# Tuning a helical minibinder against a Fic-like C-terminal domain

The target is a bacterial protein annotated as "Filamentation induced by cAMP protein Fic-like C-terminal domain-containing protein", and this sequence may be just one domain of it.

Target sequence: MTGKFAGEIYKLLRGLAKCSLTGTEAQAALALKGQANFKDRYLGPALKAGLVEMTIPDKPRSSKQKYRLPEKGRKVLDGIKGDGE

The site is mostly helical. It combines nonpolar target residues such as F5, I9, P45, L51 and V76 with charged ones such as D40, R41, K72 and D83. Our 77-residue binder faces it with helices 2 and 3.

Starting binder: SDEEDERIIRALREQLEEAEESGSSTMLSSVLFEILAVLAEAKSKRHKRIVKKLLLKAIERIERAAEEEAAAAAQQQ

Computed backbone of the complex, before any changes:
Amino acid sequence: MTGKFAGEIYKLLRGLAKCSLTGTEAQAALALKGQANFKDRYLGPALKAGLVEMTIPDKPRSSKQKYRLPEKGRKVLDGIKGDGE
Amino acid sequence: SDEEDERIIRALREQLEEAEESGSSTMLSSVLFEILAVLAEAKSKRHKRIVKKLLLKAIERIERAAEEEAAAAAQQQ
């Protein structure tokens, strides 16, 4: 149950709950140094599910783009704590 | 409503099955995050329990796929 992937999702959401982060900062928060799958396995799916959002959605490739935790993502983070034992 | 919640659960099961058949860790991740979103909005304890079971299943499948990918990458003795 407490697999590596679930712990990394928790770290991503927890990191974004503190403040908005760049993609590089969010990847570093997961301690996934050298892994090329951060965008495909974590950030992309989280954005698609609405658990993470861009601060500048009109300019997805902006050099100033950051990511933040919307209310839906915060509910997930709280639910993991409450249901995780 | 109970009918809508059951419809949502059925859709999640189908999505998980499709992702498993594809063998794609990206599709599995997408389904996992969808299950998380549904869990966060589930109100009845029964529906939360069912969705949590799906979540655990999805986590197991993703970690199994990741282990297989790691094993394949290290396939020398």
């Amino acid at each position: 149950m407490t697999g590596k992937f679930a712990g990394e999702i928790y770290k991503l959401l927890r990191g974004l709950a503190k403040c908005s982060l760049t993609g590089t900062e969010a990847q570093a928060a997961l301690a996934l140094k050298g892994q090329a799958n951060f965008k495909d396995r974590y950030l992309g799916p989280a954005l698609k599910a609405g658990l993470v959002e861009m601060t500048i959605p009109d300019k997805p490739r902006s050099s100033k783009q950051k990511y933040r935790l919307p209310e839906k993502g915060r509910k997930v983070l709280d639910g993991i704590k409450g249901d995780g034992e | 409503s109970d009918e809508e919640d059951e419809r949502i659960i059925r859709a999640l099961r189908e999505q998980l099955e499709e992702a498993e058949e594809s063998g794609s860790s990206t599709m599995l991740s997408s389904v996992l995050f969808e299950i998380l979103a549904v869990l966060a909005e589930a109100k009845s304890k029964r529906h939360k329990r069912i969705v949590k079971k799906l979540l655990l299943k999805a986590i197991e499948r993703i970690e199994r796929a990741a282990e297989e990918e790691a094993a394949a990458a290290a396939q020398q003795q």

All structures and outcomes here are computed predictions, with no experiments behind them. Each candidate adds swaps to the template, meaning the best binder so far, and is compared with it.

## 1. L36F and A40V

Swapping L36F and A40V in helix 2 ranks worse. In the template, L36 nestles against target I9, L51 and V76, while A40 touches target K75. Both replacements are bulkier, so crowding is plausible, but the candidate cannot be placed reliably enough to check.

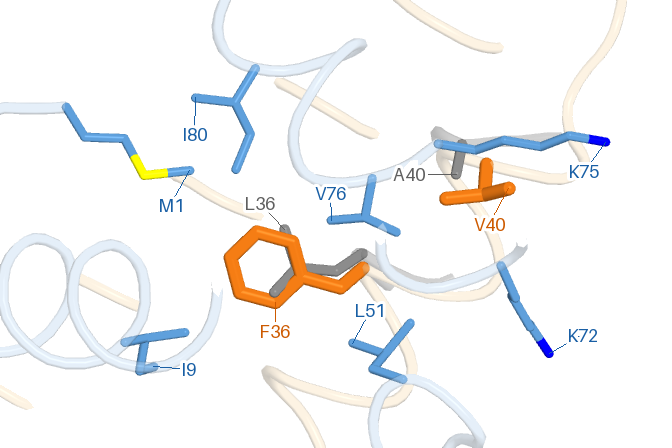
L36F and A40V near target I9, L51, K75 and V76, with old side chains gray, new ones orange and target residues blue. In every panel, a dashed line is a polar contact in that particular model; the text follows the consensus of the predictions, so the two can differ.

## 2. F33M and A40E

With F33M and A40E, the predicted effect is negative. Binder F33 lies against target I9, Y42, P45 and A46, and flexible methionine may replace its flat ring poorly. Glutamate could in principle pair with target K75, but the binding geometry is too uncertain to show that.

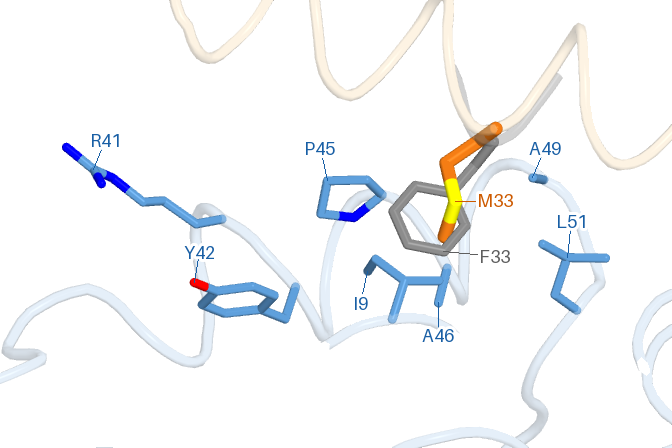
F33M with target I9, Y42, P45 and A46.

## 3. L32Y, F33V and E63W

The combination L32Y, F33V and E63W comes out behind in the prediction, without a dependable placement. It enlarges binder L32, which contacts target F5 and I9, and shrinks its aromatic neighbor. On helix 3, it removes the carboxylate that hydrogen-bonds to the backbone of target K4. Any of these could be responsible.

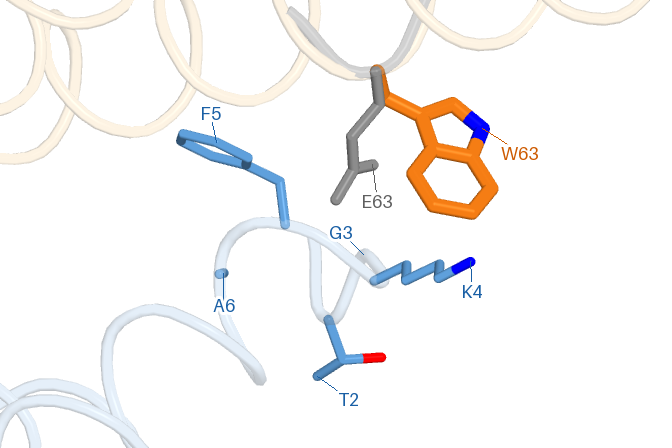
E63W laid onto the template's pose, beside target G3, K4 and F5.

## 4. S29I, L36D and E69Y

Together, S29I, L36D and E69Y are expected to hurt. In the template, S29 hydrogen-bonds to the backbone of target R41, and E69 forms a salt bridge with its side chain. Aspartate at 36 would also put a charge among nonpolar target residues, which is usually costly. The new arrangement is unresolved, so the original template stays.

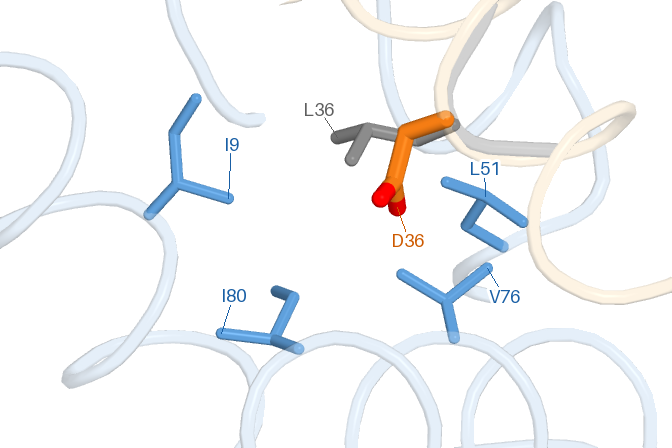
L36D laid onto the template's pose, among target I9, L51, V76 and I80.

## 5. T26I and I62V

The candidate with T26I and I62V ranks better. On helix 2, threonine only grazes target D40, whereas the larger isoleucine rests against it. On helix 3, valine keeps isoleucine's contact with target F5. Binder F33 now reaches F5 too, while L32 loses target I9. A snugger fit may explain the gain, and both swaps enter the template.

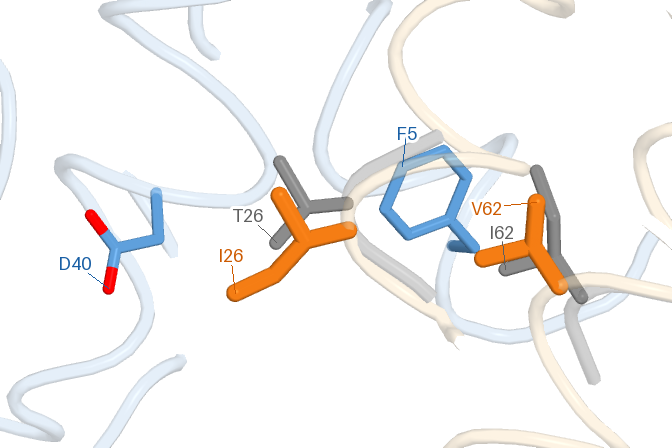
T26I and I62V with target D40 and F5.

## 6. E63D and A66M

Two helix 3 swaps, E63D and A66M, are expected to help. Aspartate keeps the template's hydrogen bonds to the backbone of target K4 and F5. These residues begin a helix, where exposed amide groups suit a carboxylate. Methionine reaches target F5 and R41, where alanine merely brushed R41. Binder S29 also gains target F5, and L55 and I59 gain target M1. The added packing is a plausible cause, and both swaps carry forward.

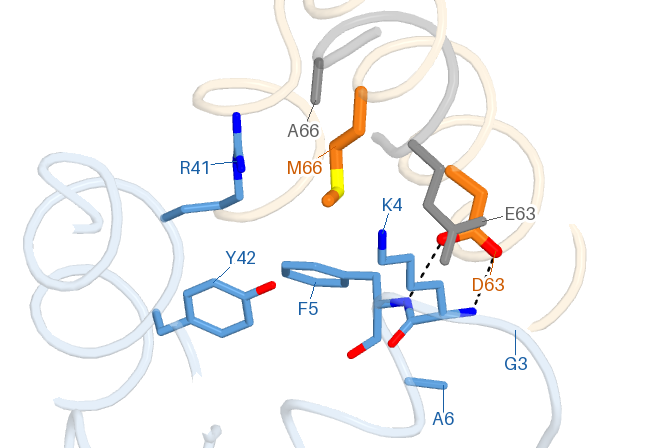
E63D and A66M near target G3, K4, F5 and R41.

## 7. F33R and L36W

F33R with L36W ranks far worse, and the model cannot settle on how it binds. The template's F33 and L36 together cover the nonpolar surface from target F5 and I9 across to L51 and V76. Arginine brings a charge to that surface, and tryptophan probably needs more room than leucine leaves.

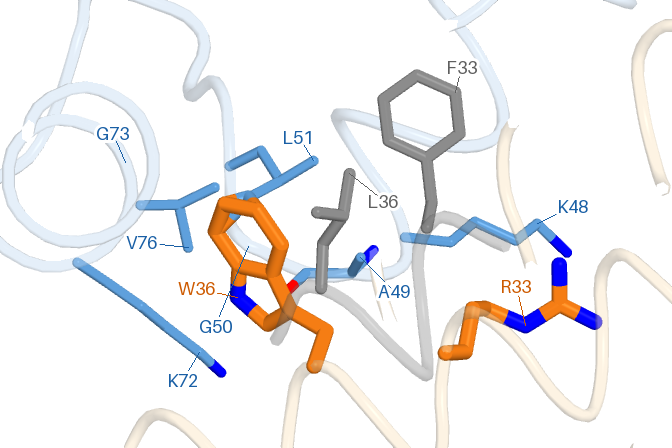
L36W and F33R near target A49, L51, K72 and V76.

## 8. K45E and D63F

For K45E and D63F, the predicted effect is strongly negative. Binder K45, on helix 3, has no lasting target contact, whereas D63 hydrogen-bonds to the backbone of target K4 and F5. Phenylalanine cannot do that, making it the likelier culprit, though no trustworthy geometry emerges to support the idea.

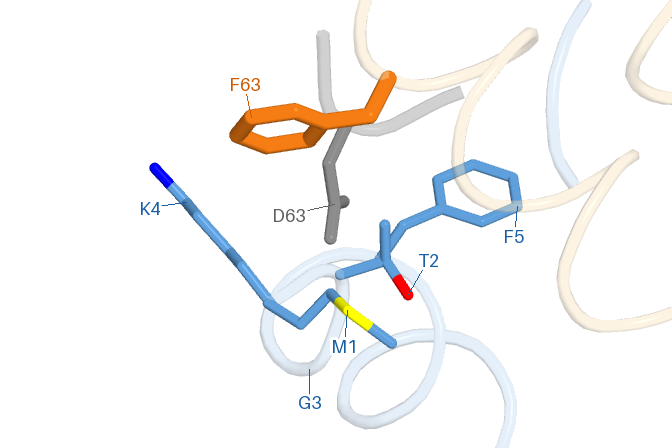
D63F beside target G3, K4 and F5.

## 9. S29A and E41D

Making S29A and E41D in helix 2 puts the candidate ahead in the prediction. Alanine gives up serine's hydrogen bond to the backbone of target R41 but still touches target F5 and R41. At binder position 41, a simple contact with target K72 becomes a salt bridge, perhaps because the shorter acid is better positioned. Both swaps are kept, although binder K52 loses its salt bridge to target D83.

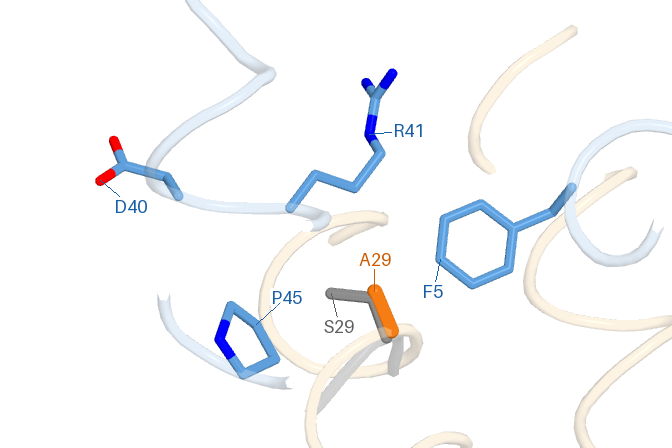
S29A with target F5, D40, R41 and P45.

## 10. L36V and V62I

L36V and V62I come out far behind in the prediction. Binder L36 reaches target M1, I9, L51 and V76, but the shorter valine holds on to V76 alone. Position 62 returns to its starting residue and still touches target F5. The lost packing at 36 is therefore the more apparent explanation, even though both swaps look conservative.

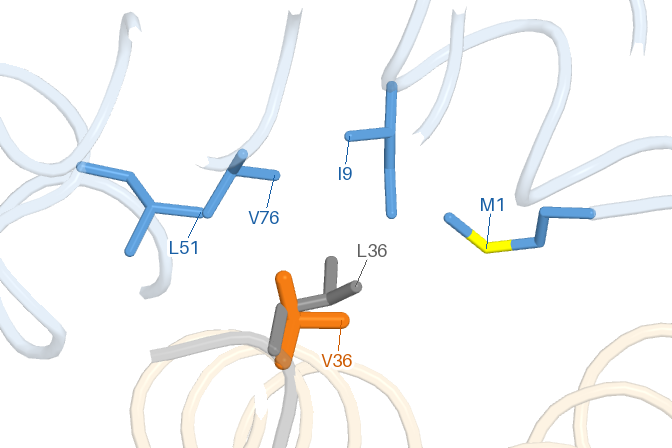
L36V with target M1, I9, L51 and V76.

## 11. A29V, F33M and I59L

The trio A29V, F33M and I59L is expected to hurt considerably. Valine adds a contact with target P45, and leucine trades target M1 for A6. Methionine retains target I9, P45, A46 and L51 but loses the aromatic F5 and Y42, while binder I26 comes off target D40. The phenyl ring may be what ties this patch together, though its loss is not tested alone.

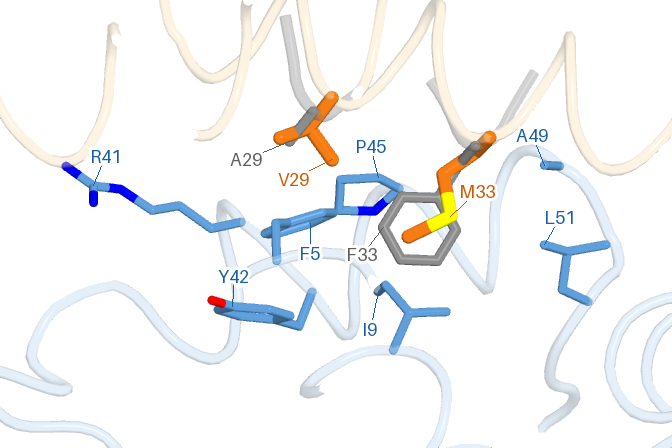
F33M and A29V near target F5, I9, R41, Y42 and P45.

## 12. L32V, L54I and I59F

With L32V, L54I and I59F, the design ranks better. On helix 3, the template's I59 touches only target M1, while phenylalanine spreads across M1, F5, A6 and I9. The smaller V32 keeps its contact with target F5 and may leave room for that ring. Position 54 makes no sustained target contact either way. Elsewhere, binder M66 gains target K4 and F33 loses target L51. The broader nonpolar coverage probably helps, and all three swaps join the template.

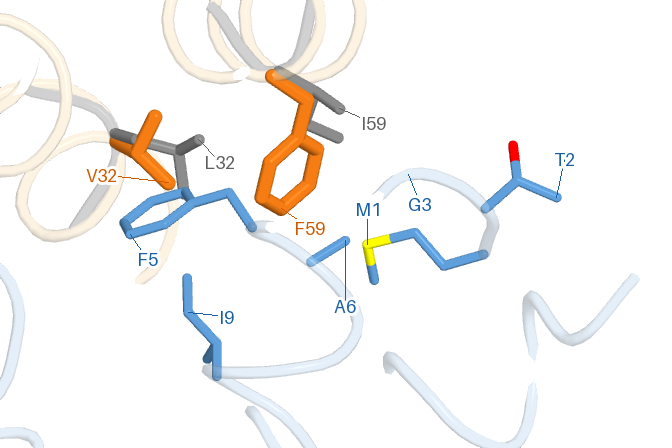
I59F and L32V near target M1, F5, A6 and I9.

## 13. V32L, E34Y and D63V

V32L, E34Y and D63V have a large negative predicted effect, leaving the binder's position uncertain. Valine at 63 cannot make aspartate's hydrogen bonds to the backbone of target K4 and F5. Restoring leucine at 32, beside target F5, might crowd binder F59. Binder E34 only skims target K48 and A49, so it has little contact to lose.

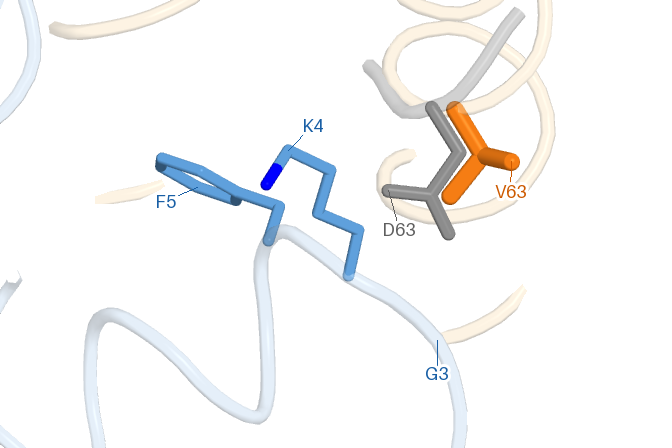
D63V laid onto the template's pose, beside target G3, K4 and F5.

## 14. I8T and E34K

I8T plus E34K ranks about the same, so neither is adopted. Position 8, on binder helix 1, has no consistent target contact before or after. Lysine at 34 grazes target A49 and drops glutamate's faint contact with target K48. So peripheral a position may be largely indifferent to charge.

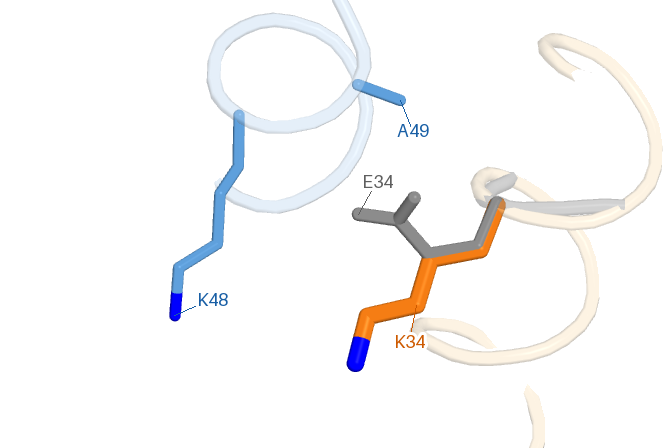
E34K beside target K48 and A49.

## 15. E34K and I50N

Pairing E34K with I50N leaves the prediction essentially level, and the template stays. Binder K34 again just brushes target A49, while neither residue at position 50 on helix 3 steadily engages the target. A similar result with a different partner swap supports the idea that 34 tolerates either charge.

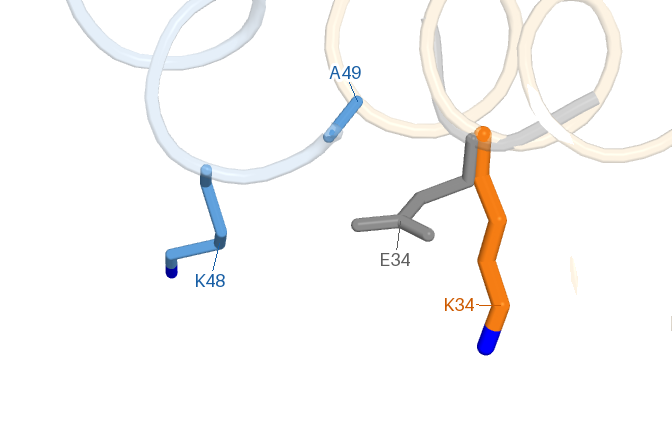
E34K with target K48 and A49.

## 16. S30G and F33K

The S30G and F33K candidate ranks far worse and cannot be positioned with confidence. Binder S30 makes only a glancing contact with target P45, but glycine may loosen helix 2. Lysine replaces the ring lying against target F5, I9, Y42, P45 and A46, and its charge probably suits that surface poorly.

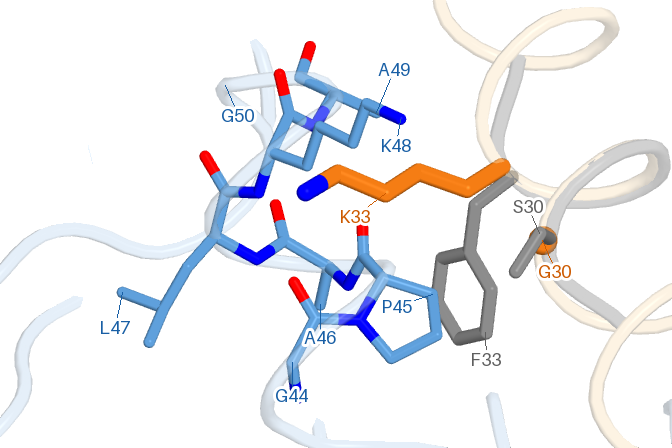
F33K and S30G laid onto the template's pose, near target P45, A46 and A49.

## What this target wants from a binder

Candidate 12 is the best overall. It ranks far better than the start and has a confidently predicted interface, carrying T26I, S29A, L32V, E41D, L54I, I59F, I62V, E63D and A66M.

Final binder: SDEEDERIIRALREQLEEAEESGSSIMLASVVFEILAVLADAKSKRHKRIVKKILLKAFERVDRAMEEEAAAAAQQQ

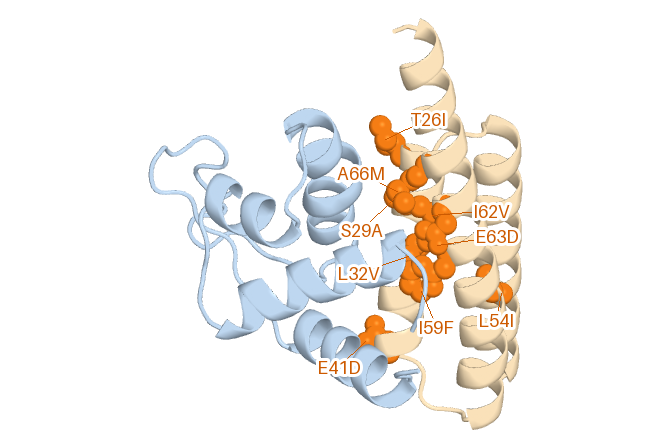
The final complex, with the target pale blue, the binder pale orange and side chains that differ from the start as orange spheres.

The predictions favor a nonpolar core around target F5 and I9. Aromatic binder F33 and F59 contact both, small A29 and V32 sit against F5 along with V62, and the long M66 spans target K4, F5 and R41. Binder L36 extends the core to target L51 and V76, and I26 adds contact with target D40.

Around that core, the models favor well-placed polar groups. Binder D63 hydrogen-bonds to the backbone of target K4 and F5, while S25 and E69 engage target R41. Binder D41 pairs with target K72, and K52 pairs with target D83 again in the final model.

Since swaps always come in groups, individual credit remains an inference. Still, the predictions argue against removing the ring at binder 33, making 36 larger, smaller or charged, or replacing the acid at 63 with a hydrophobic side chain, since every candidate doing so falls behind.